How does a binder grip a surface where greasy side chains lie among charged ones? This site on an acylphosphatase from Oscillospiraceae poses that problem: a helix and the neighbouring strands present leucines, a methionine and a tyrosine, bordered by lysines and acidic residues that are costly to strip of water.

The target sequence is: MPAASFLKDVYKIMRYRVKVTGMVQGVGFRYYVSQSAANLGLTGWVKNQWDASVSLEVQGSACKLEQFLKEVQYGNAFAQVDALDCKKIAEQPGESRFEIIR

The starting binder is a nanobody (VHH): QVQLVESGGGLVQTGGSLRLSCAASGRTFSIEAMGWFRQAPGKEREFVSSILLEISLTFYANSVKGRFTISRDNAKNTVYLQMNSLKAEDTAVYYCAAGKEPISLQPKEENYDYWGQGTQVTVSS

The predicted pose of the binder on its target:
Amino acid sequence: MPAASFLKDVYKIMRYRVKVTGMVQGVGFRYYVSQSAANLGLTGWVKNQWDASVSLEVQGSACKLEQFLKEVQYGNAFAQVDALDCKKIAEQPGESRFEIIR
Amino acid sequence: QVQLVESGGGLVQTGGSLRLSCAASGRTFSIEAMGWFRQAPGKEREFVSSILLEISLTFYANSVKGRFTISRDNAKNTVYLQMNSLKAEDTAVYYCAAGKEPISLQPKEENYDYWGQGTQVTVSS
């Protein structure tokens, strides 16, 4: 029975590609992001980019994604998030964890 | 095609409040984000606030954080901008915008496909 398909915003699984710019490398930000995602039951990955930004993909329910992205915008004590570009992308089936990619 | 109609502008004293509304009509099923920009005389149009409609994630320009709140009406294709603690520098024409692509904290105008005609907000001392 596809009961979950009738619970729109609560159980709808979505995926976002996110680029974070600012003072976000070398400040524990990827660890902060990964802990935030894990605590919210989200899956995906986070990675430093050569242009000093941090990229991530994050997947989960709409309400958990909203909370997660607010935590990313806020940042940890040492990061300064200047911009957060979000793009909705296709979900990745079978993803079970959130990983820091080197 | 999407049409955006702003309302709620007007004259208000410094420290006052206004609530702007933006009603979207037409083929609104493709809209993923809505937002507000403003343009003061002689200045470039600047980002004010935006919302990703599906998850209700909000973004604000630094100059309005803590004073302005963007929201949506679940029963209507309408977003609101509640503007509190208004200052003279908030005087501008406020434009509603809508787009298909998600946005940054300071989204660029090029990411928005549809624009309203604007509503004047004037803050006087």

Numbering runs sequentially along each chain, without an antibody scheme. Every structure and every verdict on binding here is computed rather than measured.

At the start, the binder's CDR2 loop lies against the target's helix and nearby strand residues, while CDR3 runs along the strand from target Ala83 to Lys87. Each step makes substitutions in the best design so far, called the template.

What does I55M/I103P do? Binder Ile55 rests against target Met14, Tyr16 and Ala62, while Ile103 only grazes target Leu84, Asp85 and Cys86.

Result: The pair is predicted to be deleterious, and the template stays. No reliable placement of the binder emerges. Methionine may fit less snugly, or proline may distort CDR3, but the two effects cannot be separated.

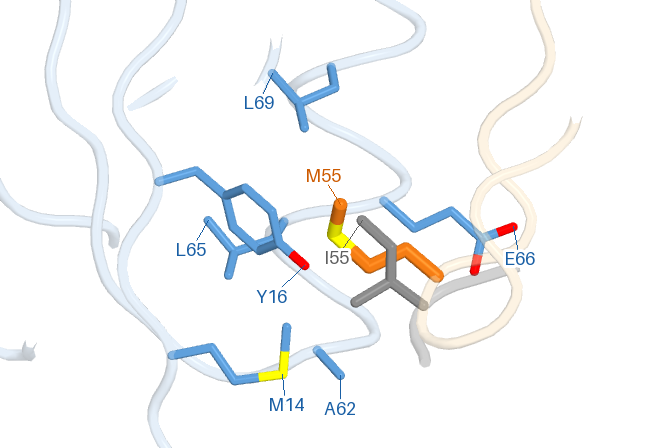
I55M near target Met14, Tyr16 and Ala62, with the old side chain gray, the new one orange and target residues blue. Throughout, dashed lines are the polar contacts of just the one model drawn; some don't hold up in repeat predictions, and the text doesn't count them.

How does S56W/F59I fare? Binder Ser56 brushes target Glu66, and Phe59 lies against target Gln73 and Leu84.

Result: This is a poorer predicted binder, again without a trustworthy pose. Tryptophan may crowd the helix, or isoleucine may fail to cover what the ring covers.

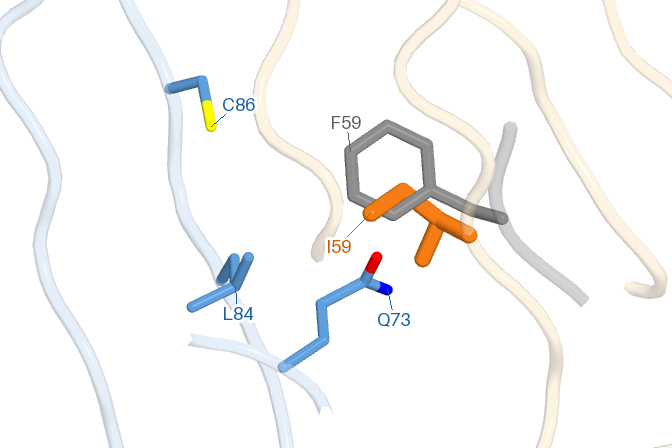
F59I beside target Gln73, Leu84 and Cys86.

What follows from I55N/P102W/I103L? Binder Ile55 sits on target Met14, Tyr16 and Ala62, Pro102 meets target Cys86 and Lys87, and Ile103 skims that same strand.

Result: The combination is predicted to be strongly deleterious. There is no dependable pose to inspect, though a polar asparagine is plausibly a poor match for a largely nonpolar patch, and tryptophan adds considerable bulk to CDR3.

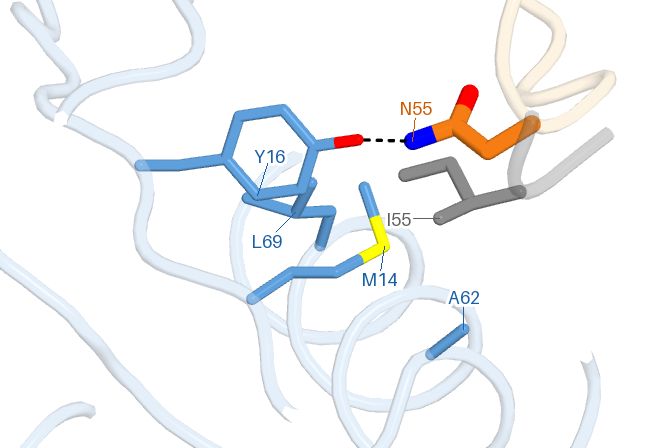
I55N among target Met14, Tyr16, Ala62 and Leu69.

What about S56Y/L105V? Binder Ser56 has only slight contact with target Glu66, whereas Leu105 leans on target Gln73, Ala83 and Leu84.

Result: The change is predicted to be neutral, so the starting design remains the template. Tyr56 grazes target Glu66 and Lys70, and Val105 just reaches target Leu84. Leucine's packing may be dispensable, or the tyrosine may offset its loss.

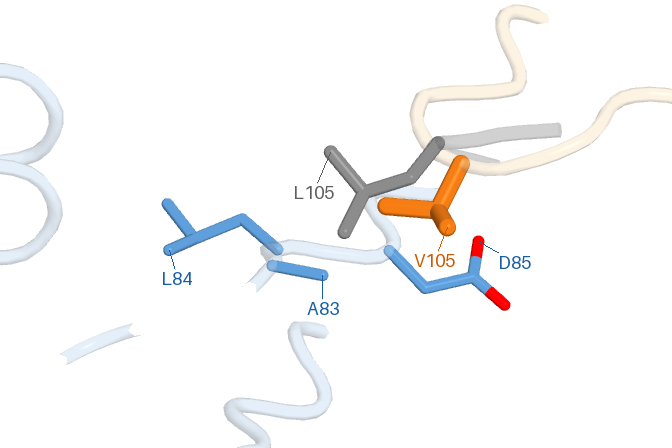
L105V by target Ala83, Leu84 and Asp85, with the old binder laid onto the new pose.

What happens with S56G/L57F? Both binder residues face the helix, Ser56 brushing target Glu66 and Leu57 resting on target Leu69.

Result: This is a better predicted binder and becomes the template. Gly56 still hardly meets Glu66, but Phe57 spans target Leu69, Lys70, Gln73 and Leu84. Binder Leu52 gains contact with target Cys86, while Phe59 loses its hold on target Leu84. The broad ring probably helps by bridging helix and strand, although glycine's flexibility may contribute.

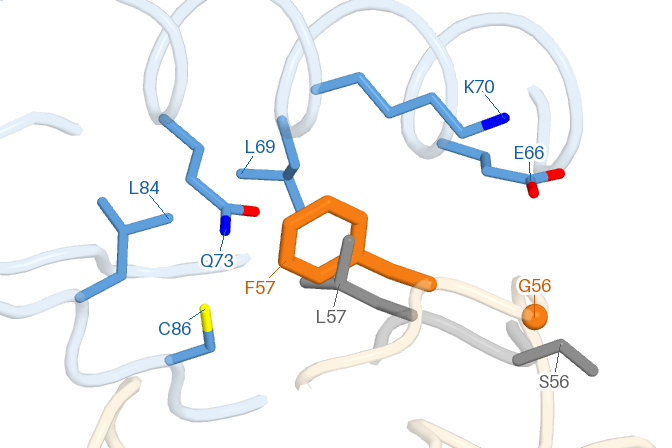
L57F and S56G with target Glu66, Leu69, Lys70, Gln73 and Leu84.

How does the template respond to I103T/L105Q? Binder Ile103 skims target Leu84 to Cys86. Leu105 contacts target Gln73, Ala83 and Leu84, and shares a backbone hydrogen bond with the last.

Result: The pair is predicted to be beneficial and is carried forward. Thr103 lightly touches target Lys87, Gln105 settles against target Cys86, and binder Pro102 loses contact with that cysteine. The contacts do not explain the gain; perhaps polar side chains suit a partly exposed strand.

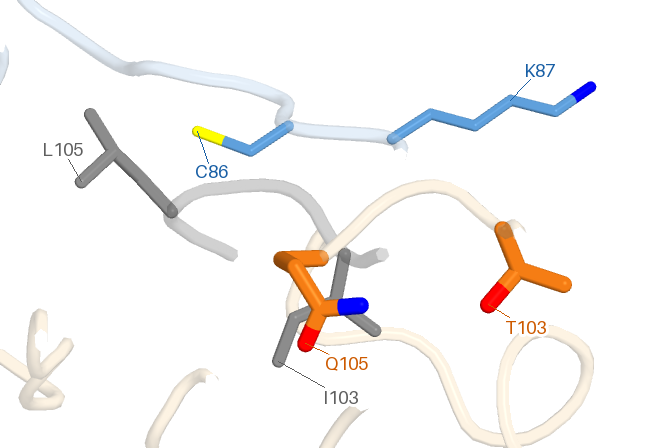
L105Q and I103T by target Cys86 and Lys87, with the old binder laid onto the new pose.

What if F57L/Q105L restores two original leucines? Binder Phe57 covers target Leu69, Lys70, Gln73 and Leu84, and Gln105 meets target Cys86.

Result: The variant is a far poorer predicted binder. Leu57 keeps only Leu69 and Lys70, and Leu105 lies on target Ala83 and Asp85. Binder Glu32 and Ile55 also lose contact with target Lys88 and Leu65, respectively. This suggests that Phe57, Gln105 or both matter to the earlier gains.

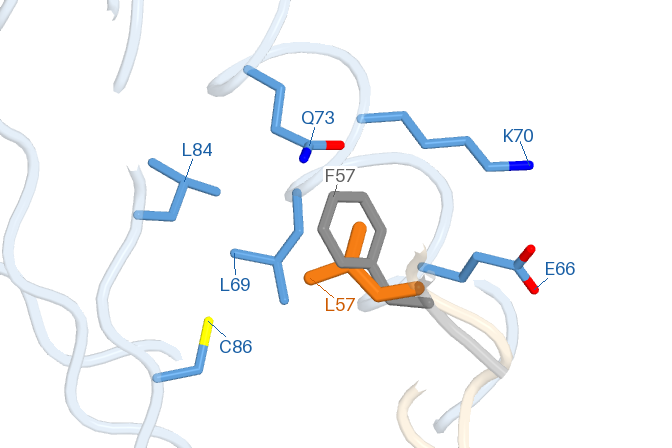
F57L facing target Leu69, Lys70, Gln73 and Leu84.

Where does T28S/F57I lead? Binder Thr28, in CDR1, has no stable target contact, while Phe57 links the target's helix to Leu84.

Result: These substitutions are predicted to be deleterious. Ser28 finds no partner, and Ile57 contacts target Glu66, Leu69 and Lys70 but misses Leu84. The binder shifts, gaining a backbone hydrogen bond from Thr58 to target Gln73 and losing the same Glu32 and Ile55 contacts as before. Isoleucine seems too short to do the ring's work.

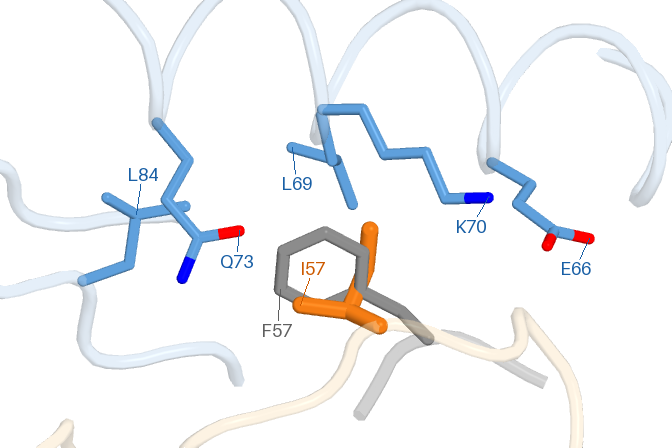
F57I near target Glu66, Leu69, Lys70 and Leu84.

And T28R/F57H? Binder Thr28 is again free of steady contact, and the Phe57 ring lies across target Leu69, Lys70, Gln73 and Leu84.

Result: The predicted effect is strongly deleterious. Arg28 makes no lasting contact. His57 keeps Leu69 and Lys70 and hydrogen-bonds to Gln73, and binder Asn77 gains a hydrogen bond to the backbone of target Ala4. Leu84 is missed once more, so new polar bonds apparently do not make up for lost nonpolar coverage.

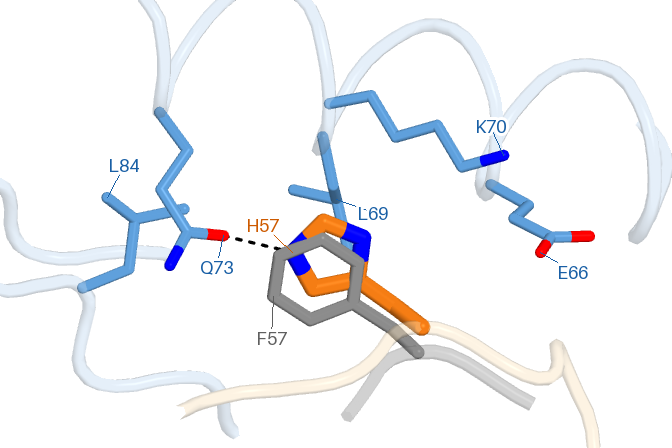
F57H with target Leu69, Lys70, Gln73 and Leu84.

What comes of F29M/F59L? Binder Phe29 has no regular contact with the target, and in this template Phe59 again rests on target Leu84.

Result: It gives a poorer predicted binder with a shifted pose. Met29 stays unengaged, and Leu59 only brushes target Gln73. Together with the earlier F59I variant, this hints that position 59 prefers a ring, though neither substitution is tested alone.

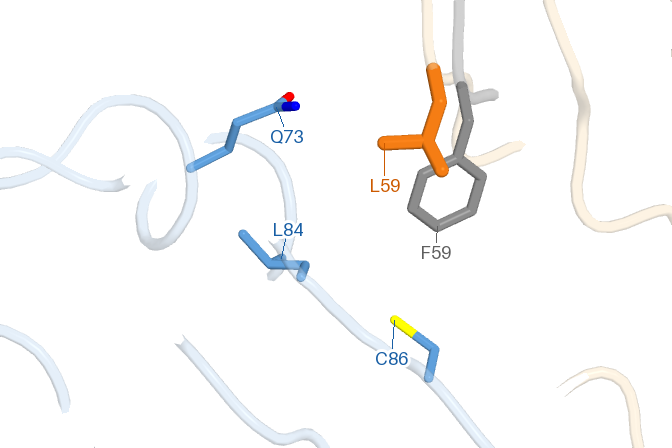
F59L beside target Gln73, Leu84 and Cys86.

How does E54G/P102M/N111V turn out? Binder Glu54 forms salt bridges with target Lys12 and Lys88 and leans on Met14. Binder Pro102 grazes target Lys87, and Asn111 has no steady contact.

Result: The trio is predicted to be beneficial and becomes the template. Gly54 lightly touches target Lys8, Met14, Tyr16 and Ala62, Met102 skims target Asp85 and Cys86, and Val111 stays unengaged. Binder Gln105 gains target Ala83. Exposed salt bridges often yield little net energy, and glycine may let CDR2 settle more comfortably, but any of the three could be responsible.

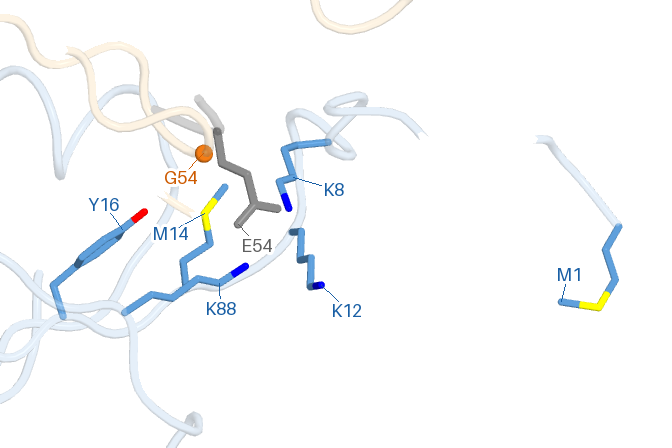
E54G among target Lys8, Lys12, Met14, Tyr16 and Lys88.

What is the effect of L53Y/M102L? Binder Leu53 sits against Phe6, in the target's N-terminal loop, and Met102 skims target Asp85 and Cys86.

Result: This is a far poorer predicted binder. Leu102 forms a backbone hydrogen bond with target Cys86 and Phe57 gains target Glu66, but Tyr53 holds no stable contact. Binder Leu52 and Glu101 also lose their packing against target Tyr16 and Lys87, respectively. Tyrosine may simply not fit where leucine does.

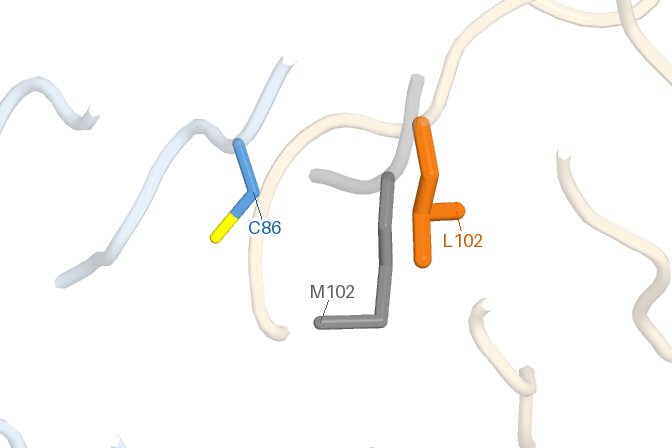
M102L next to target Cys86.

What does G99S/Q106N bring? Both positions lie in the binder's CDR3, and neither Gly99 nor Gln106 contacts the target consistently.

Result: The pair is predicted to be beneficial and joins the template. Neither Ser99 nor Asn106 makes steady contact, so direct interactions offer no explanation. An effect on the loop's shape is possible.

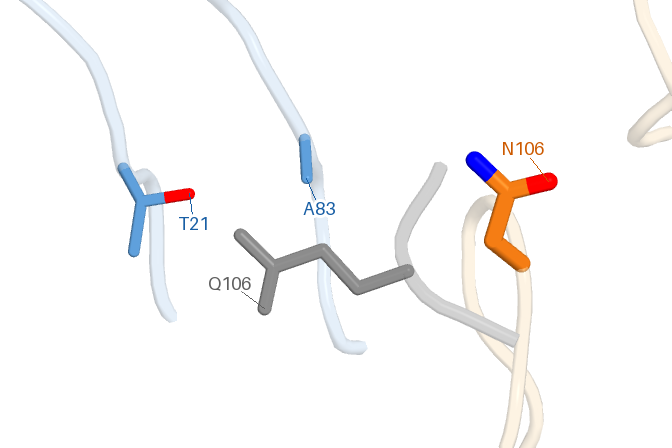
Q106N shown with target Thr21 and Ala83.

How do the conservative substitutions L53I/F57Y/S104T fare? Binder Leu53 meets target Phe6, Phe57 now covers target Glu66, Leu69, Lys70 and Leu84, and Ser104 rests on target Asp85.

Result: They are predicted to be strongly deleterious. Ile53 keeps Phe6, Tyr57 loses only Glu66, and Thr104 adds hydrogen bonds to Asp85 and the backbone of Leu84. These contacts hardly account for so large a drop, though burying the tyrosine hydroxyl could be costly.

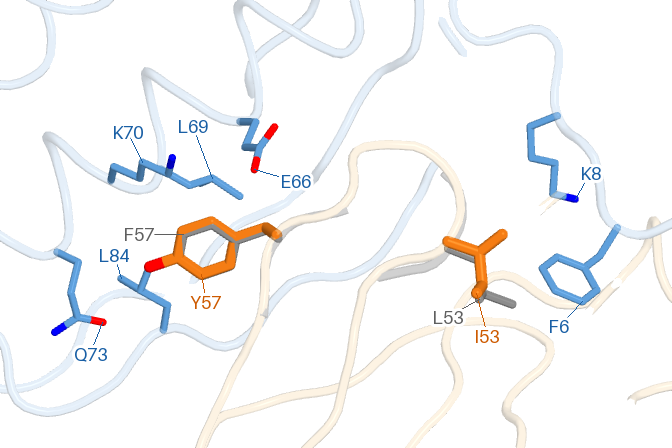
F57Y and L53I with target Phe6, Glu66, Leu69, Lys70 and Leu84.

What happens under G54K/G56V/M102T? Binder Gly54 grazes target Lys8, Met14, Tyr16 and Ala62, Gly56 brushes target Glu66, and Met102 now lies against target Lys87.

Result: A far poorer predicted binder emerges. Lys54 reaches Met14 but sits near the like charge of target Lys88. Val56 still only brushes Glu66, while Thr102 contacts target Cys86 and Lys87 and hydrogen-bonds to the cysteine's backbone. Target Phe6 gains binder Arg72 but loses Ala24, Thr28 and Ile31. Repulsion and a looser hold on Phe6 are both plausible causes.

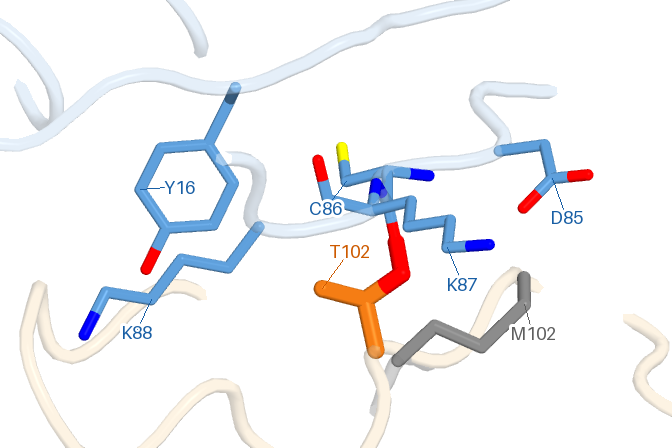
M102T near target Asp85, Cys86, Lys87 and Lys88.

What about L53K/G54F/E101Q? Binder Leu53 contacts target Phe6, and Gly54 skims the patch around target Met14. Binder Glu101 lies along target Lys87 and shares a backbone hydrogen bond with Lys88.

Result: The set is predicted to be strongly deleterious, and the template stays. Gln101 preserves both interactions and Phe54 rests on Met14, but Lys53 has no steady partner, and binder Ala24, Thr28 and Ile31 again lose Phe6. Disruption of the nonpolar cradle around that ring is a likely reason.

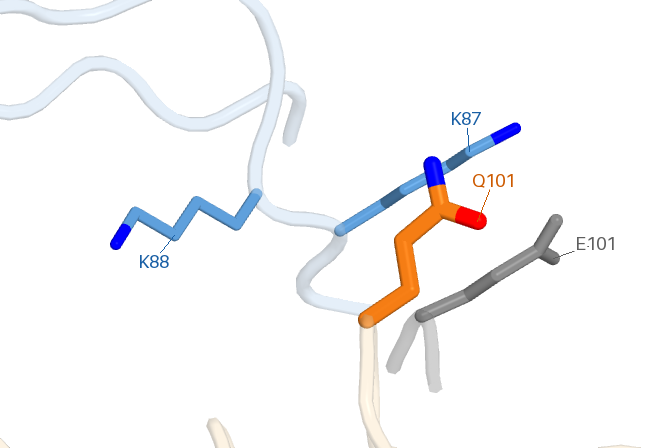
E101Q alongside target Lys87 and Lys88.

The best design overall, a far better predicted binder than the start, carries E54G/S56G/L57F/G99S/P102M/I103T/L105Q/Q106N/N111V.

Its sequence is: QVQLVESGGGLVQTGGSLRLSCAASGRTFSIEAMGWFRQAPGKEREFVSSILLGIGFTFYANSVKGRFTISRDNAKNTVYLQMNSLKAEDTAVYYCAASKEMTSQNPKEEVYDYWGQGTQVTVSS

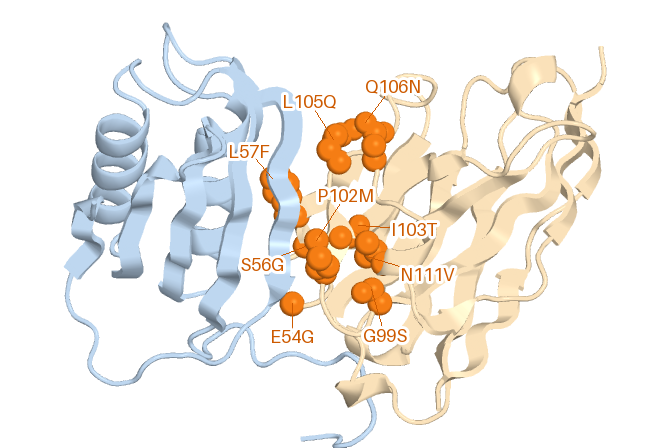
The final complex, with the target pale blue, the binder pale orange and side chains that differ from the start as orange spheres.

The predictions favor a binder that holds this target in three places. Over the helix and adjacent strands, they favor nonpolar CDR2 side chains: Phe57 reaching from target Leu69 and Lys70 to Leu84, Phe59 also on Leu84, Leu52 on target Tyr16 and Cys86, and Ile55 on target Met14, Tyr16, Ala62 and Leu65. Glycines at binder positions 54 and 56 accompany these, perhaps giving the loop room to settle.

Along the strand, the favored CDR3 pairs backbone to backbone, with binder Glu101, Thr103 and Gln105 bonding to target Lys88, Cys86 and Leu84, respectively. Mostly polar side chains serve here, with binder Met102 lying on target Lys87 and Ser104 on target Asp85.

At the target's N-terminal loop, the favored design surrounds Phe6 with binder Ala24, Thr28, Ile31, Met34 and Leu53, while framework Asn74 and Asn77 hydrogen-bond to the loop's backbone.

Because substitutions always come in groups, the warnings are inferences. The predictions disfavor smaller or more polar residues at binder position 57, replacement of Leu53, Ile55 or Phe59, and lysine or phenylalanine at 54. They also give no reason to trade nonpolar coverage for extra hydrogen bonds, since several of the poorest predicted binders gain such a bond.